# Varying a minibinder against ribosomal protein uS10m

Target, small ribosomal subunit protein uS10m from Rhabditida (possibly a single domain): MDKLYSKVNLEVRGHDKAVLRSYTTFLQTACHHLSIQCTPVEILGYIRWIQPLLRSKFVHKKYKLHYETRTYIRRMSIKNVTGSTMSTFLEYIERNIPEGVAMKVNSEEIVDLPPMIKNSMQKLIGN

Starting design, a minibinder of 90 residues: SLRDLFEELFAVIAEDFRREGYTIYPAESADFSDPNRLRARYRGEDPNGNDIRFRFSLRARSGGRSRSLEFNLYYREDGRDYRKTYRLER

The two are predicted to dock like this:
Amino acid sequence: MDKLYSKVNLEVRGHDKAVLRSYTTFLQTACHHLSIQCTPVEILGYIRWIQPLLRSKFVHKKYKLHYETRTYIRRMSIKNVTGSTMSTFLEYIERNIPEGVAMKVNSEEIVDLPPMIKNSMQKLIGN
Amino acid sequence: SLRDLFEELFAVIAEDFRREGYTIYPAESADFSDPNRLRARYRGEDPNGNDIRFRFSLRARSGGRSRSLEFNLYYREDGRDYRKTYRLER
Repeated sequence: MDKLYSKVNLEVRGHDKAVLRSYTTFLQTACHHLSIQCTPVEILGYIRWIQPLLRSKFVHKKYKLHYETRTYIRRMSIKNVTGSTMSTFLEYIERNIPEGVAMKVNSEEIVDLPPMIKNSMQKLIGN
Repeated sequence: SLRDLFEELFAVIAEDFRREGYTIYPAESADFSDPNRLRARYRGEDPNGNDIRFRFSLRARSGGRSRSLEFNLYYREDGRDYRKTYRLER
């Protein structure tokens, strides 16, 4: 039987803020056109990478050059999708990931307890 | 005990995975030192023979007048992360 995922979390990272914004806009648009319930985009800022560049000590030993790179992060989720819908949607959006963007997908499923185990769990909770 | 429940849940869930063509090997590690939080890691294979790591976690929480048990299964397949949650609250 087809699974039901309560939440599918999409986290995208990239060095170009404008590309990331464009891709998250694409994601929102795709969800709306396909009638998939989604959350607003969360803008989580960026991670800094600072790389020291050491110059020759001949002139200025205290002078240090630093090169900064930034990895921007955005997050959104889709909700209440079947396994088949999730697979089709993910295949489509993953095919359209821009150069320099990475996406992490995390799927969450909430499942009913097996009947044979409910008594054991109720004893531990109910006491 | 909570440990007995963990073993029962693992057995049922592992059998469901085996019916789908997965293989689960004996536990790689287990941490049962916290009486309210049990964790174990298992190595396995998906139906195509690709390596998979499974993490199982059972947590018991008490908050004032309520108690809950939450069993989580985490695994990664085909570059995607999955979480399956079994929960009981009162």

The site had two parts. Strand 5 of the binder paired, backbone to backbone, with the target strand running from Val105 to Val111. Beside it, the binder's helix 1, strand 4 and the end of strand 5 covered a largely nonpolar target surface that included Leu113 and the helical residues Ile117, Met121, Leu124 and Ile125. All structures and binding effects described here were computed, not measured.

## Strand 5 and the edges of the site

Round 1 put asparagine in place of the binder's Asp81, which made backbone hydrogen bonds to target Val105 and Ser107 and lay against Asn106. The mutation was predicted to be harmless, with no advantage over the start. Asparagine preserved these contacts and added a hydrogen bond to target Asn106, which may have done little more than replace one to water.

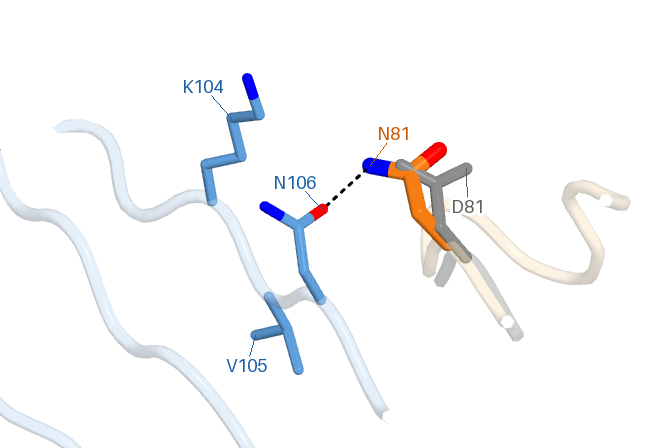
Asparagine (orange) in place of binder Asp81 (gray), with target Lys104, Val105 and Asn106 (blue). The close-ups each come from a single predicted structure, whose polar contacts are dashed; the text goes by what most predictions agree on, which may be fewer bonds.

In round 2, leucine stood in place of Arg90, the binder's last residue, which rested on target Ile125. This was predicted to destabilize the complex. The variant could not be placed reliably on the target, so its contacts offered no explanation.

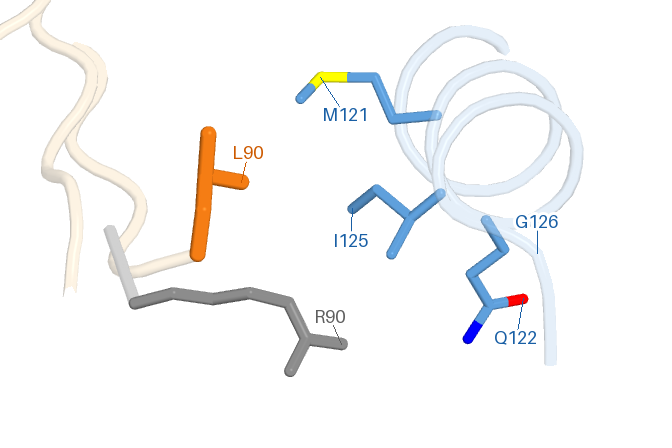
Leucine in place of binder Arg90, with target Met121, Gln122, Ile125 and Gly126.

Round 3 tried valine in place of Glu8, a residue of binder helix 1 that touched target Ile117 and hydrogen-bonded to Ser120. Predicted stability was about the same. Valine made no lasting contact with the target, which suggested that the glutamate's interactions contributed little on balance.

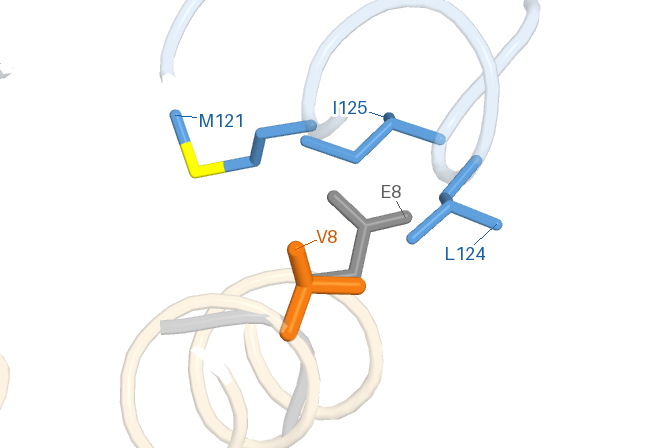
Valine in place of binder Glu8, with the old binder overlaid on the new pose and target Met121, Leu124 and Ile125 drawn.

The binder's Lys84 lay against target Glu109 and Val111, near the like charge of target Lys3. Leucine in its place, in round 4, was predicted to be neutral. The packing remained and the charge pairing disappeared. Elsewhere, binder Phe71 reached target Val111 and Leu113 while binder Tyr86 left Val111, among other shifts, so gains and losses may have cancelled.

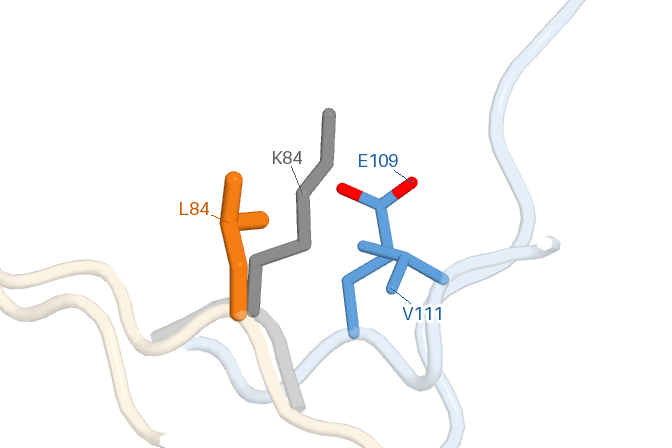
Leucine in place of binder Lys84, with target Glu109 and Val111.

Round 5 returned to the contact with target Ile125, using tryptophan in place of binder Arg90. The prediction showed neither help nor harm. Tryptophan still covered Ile125, although binder Leu69 and Leu88 lost touch with it. Arginine and tryptophan both reach farther than leucine, which might explain why they fared better here.

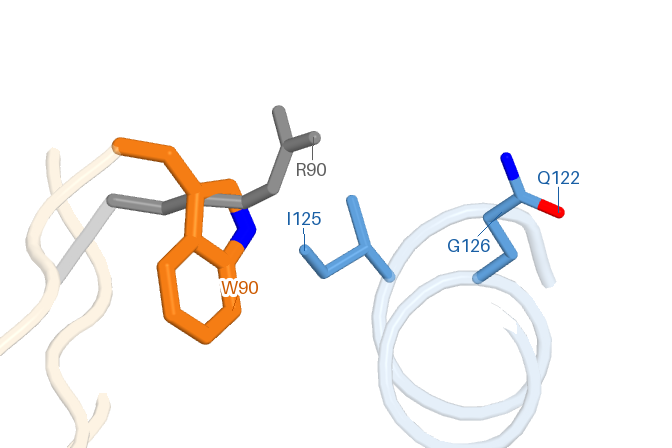
Tryptophan in place of binder Arg90, with target Gln122, Ile125 and Gly126.

## Helix 1 and the amino terminus

Round 6 placed methionine at the binder's amino terminus, in place of Ser1, which only grazed target Leu124. It was predicted to be harmless. The longer side chain also just brushed Leu124, apparently burying little extra surface.

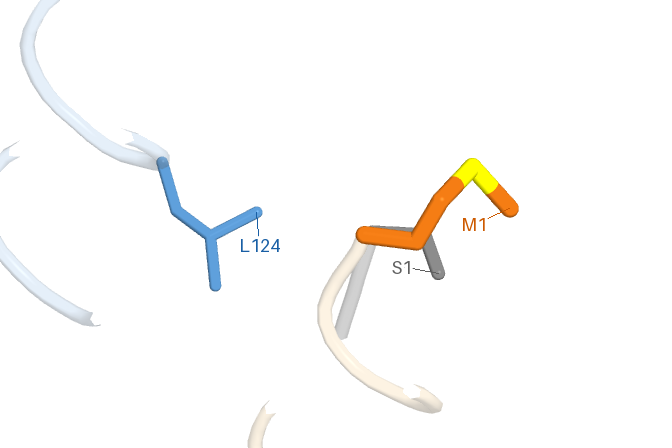
Methionine in place of binder Ser1, with target Leu124.

In round 7, phenylalanine took the place of binder Leu9, which sat against target Ile117. The modelled complex was about as stable as before. The ring reached target Leu113 and Met121 as well as Ile117, and the contacts did not reveal why this wider coverage brought no gain. The starting sequence remained the best design so far.

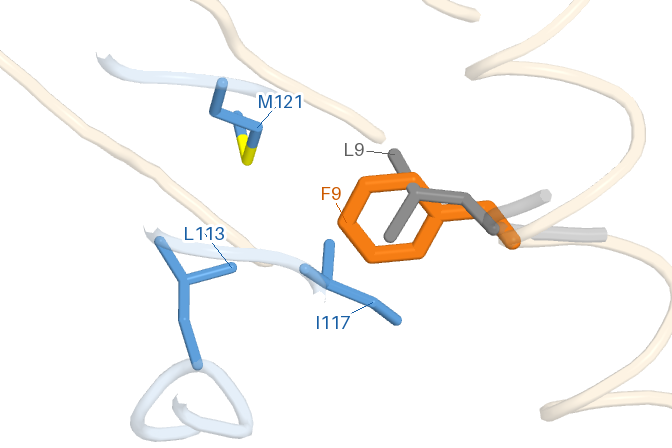
Phenylalanine in place of binder Leu9, with target Leu113, Ile117 and Met121.

## The paired strands and the neighboring nonpolar surface

Round 8 put isoleucine in place of binder Thr85, whose backbone hydrogen-bonded to target Glu109 and Val111. The mutation was predicted to stabilize the complex and was carried forward. Isoleucine kept the backbone pairing and added packing against target Ile110. Like threonine, it branches at the beta carbon and suits a strand, but its wholly nonpolar side chain probably made a better partner for Ile110. Binder Arg83 also gained a salt bridge to target Glu108, while binder Tyr82 and Lys84 lost contact with target Tyr5 and Glu109, respectively.

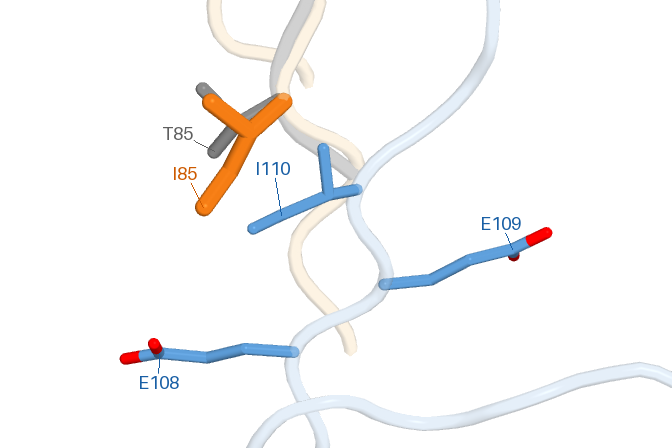
Isoleucine in place of binder Thr85, with target Glu108, Glu109 and Ile110.

On binder helix 1, Val12 touched target Pro114 and Ile117. Round 9 put isoleucine in its place, with no predicted change relative to the best design so far, and valine stayed. The larger side chain also reached target Met116, perhaps too peripheral a contact to matter.

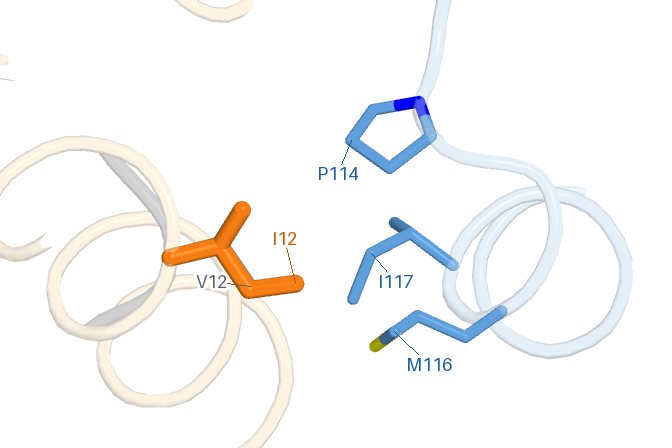
Isoleucine in place of binder Val12, with target Pro114, Met116 and Ile117.

Round 10 tested isoleucine in place of Leu69, which projected from binder strand 4 onto target Met121, Leu124 and Ile125. This was predicted to be helpful, and it joined Ile85 in the best design so far. The partners were unchanged, so the contacts alone did not explain the gain. Isoleucine's preference for strands, or a closer fit of its shape, may have been responsible.

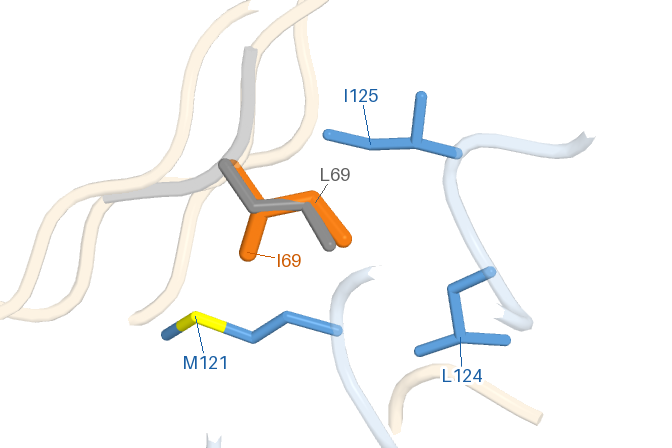
Isoleucine in place of binder Leu69, with target Met121, Leu124 and Ile125.

Round 11 made the same exchange in helix 1, with isoleucine in place of binder Leu2, which scarcely met target Leu124. The predicted effect was harmful, and leucine was retained. Isoleucine settled against Leu124, and binder Leu88 gained contact with target Lys118. Beta-branched residues tend to be less favorable in helices, a cost that may have outweighed the added packing.

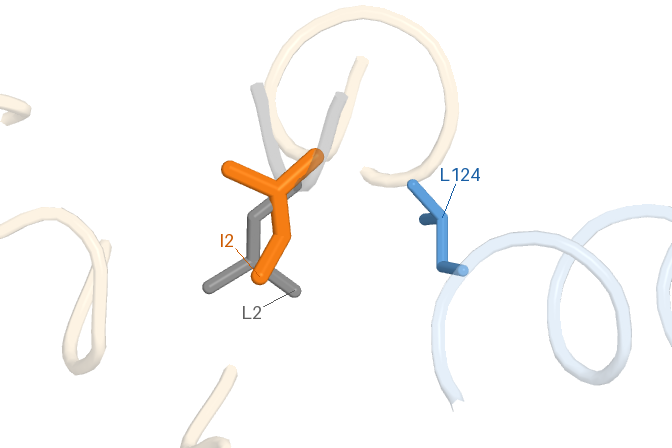
Isoleucine in place of binder Leu2, with target Leu124.

## The polar stretch of strand 5 and the helical contacts

In round 12, asparagine went in place of binder Tyr82, which leaned on target Ser107. The complex was predicted to be stabilized, and Asn82 was kept alongside Ile69 and Ile85. Asparagine hydrogen-bonded to Ser107, and its small amide plausibly suited this polar partner better than a bulky ring. Nearby, binder Arg80 came against target Val105, and binder Lys84 regained target Glu109.

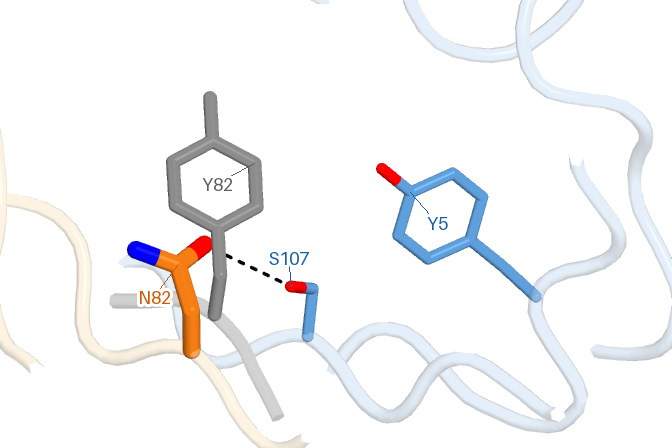
Asparagine in place of binder Tyr82, with target Tyr5 and Ser107.

Round 13 introduced phenylalanine in place of binder Val12, which by then touched only target Ile117. Predicted to be merely harmless, it was not adopted. The ring met target Pro114 instead of Ile117, and binder Leu5 picked up target Ser120, apparently an even trade.

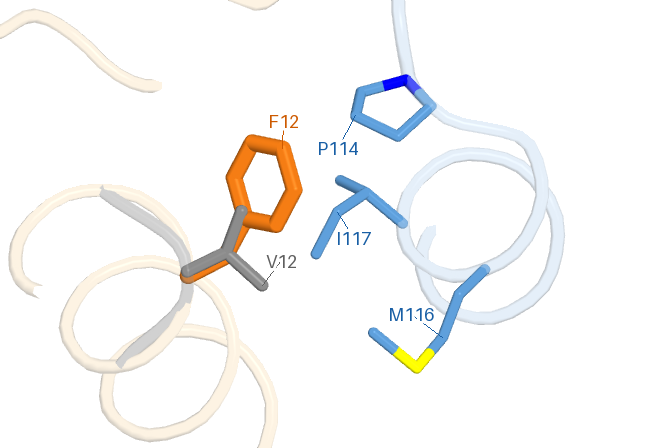
Phenylalanine in place of binder Val12, with target Pro114, Met116 and Ile117.

Round 14 again put asparagine in place of binder Asp81, now next to Asn82 and still paired with target Val105 and Ser107 and touching Asn106. Predicted stability did not shift appreciably, so aspartate remained. The hydrogen bond to target Asn106 reappeared, and seemed to be worth little in either setting.

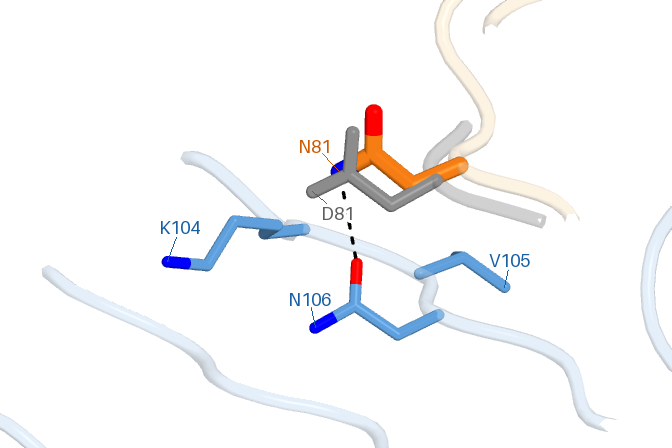
Asparagine in place of binder Asp81, with target Lys104, Val105 and Asn106.

Round 15 used isoleucine in place of binder Ser1, still at the fringe of target Leu124. The mutation was predicted to be harmful and was dropped. Isoleucine likewise only skimmed Leu124, and binder Glu8 lost a contact it had acquired with target Met116. The cause was unclear, since methionine, also nonpolar, had been tolerated here in the starting design.

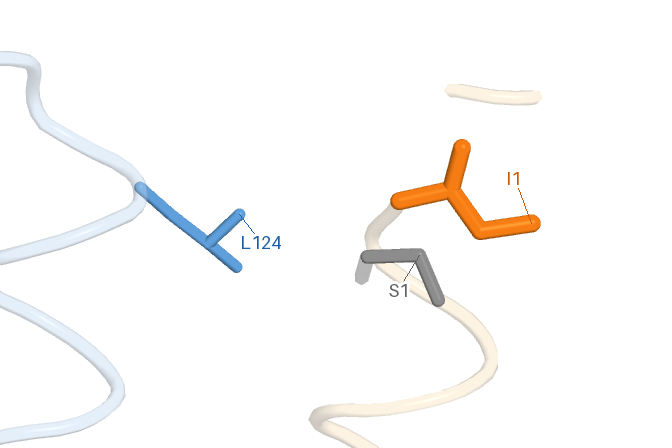
Isoleucine in place of binder Ser1, with target Leu124.

Round 16 put threonine in place of binder Leu9, which lay on target Ile117. It was predicted to destabilize the complex and was not kept. Threonine still touched Ile117, but contacts shifted elsewhere. Some appeared, such as binder Phe71 with target Leu113, while binder Arg67 lost a hydrogen bond to the backbone of target Ile125 and binder Arg90 lost its packing there. Since leucine and phenylalanine had served equally, this helical position probably favored a sizable nonpolar side chain over a small, polar, beta-branched one.

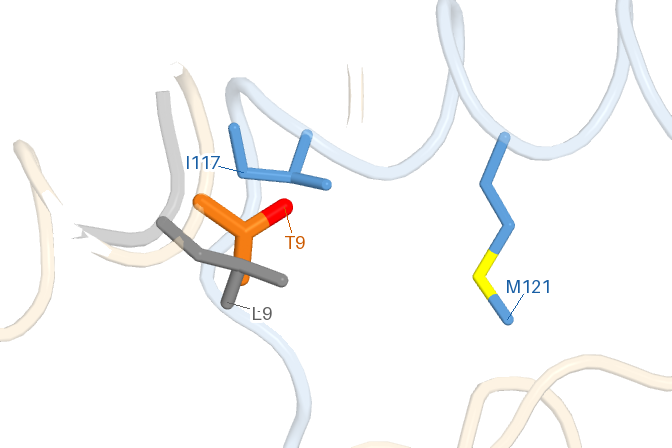
Threonine in place of binder Leu9, with target Ile117 and Met121.

## The whole interface

The best design overall carried isoleucine in place of Leu69, asparagine in place of Tyr82 and isoleucine in place of Thr85. Its complex was predicted to be far more stable than that of the starting design.

Final sequence: SLRDLFEELFAVIAEDFRREGYTIYPAESADFSDPNRLRARYRGEDPNGNDIRFRFSLRARSGGRSRSIEFNLYYREDGRDNRKIYRLER

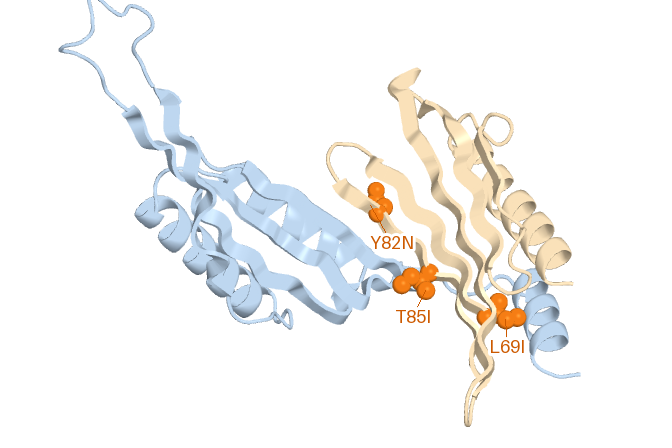
The final complex, with the target pale blue, the binder pale orange and the changed binder side chains Ile69, Asn82 and Ile85 as orange spheres.

The predictions favored a binder that paired its backbone at positions 81, 83 and 85 with the target strand and matched each side chain to its neighbor: a small hydrogen-bonding residue at 82 for target Ser107, and a nonpolar, beta-branched one at 85 for target Ile110. Binder Arg80 and Arg83 formed salt bridges with target Glu94 and Glu108, although neither was varied.

Against the target's helix, the predictions favored isoleucine at binder position 69 and leucine or phenylalanine at 9. Binder Leu5, Tyr86 and Leu88, also never varied, extended the nonpolar cover, and arginine or tryptophan served at 90. The binder substitutions to avoid were isoleucine at 1 or 2, threonine at 9 and leucine at 90. Extra contacts from positions 9, 12 and 81 brought no predicted benefit.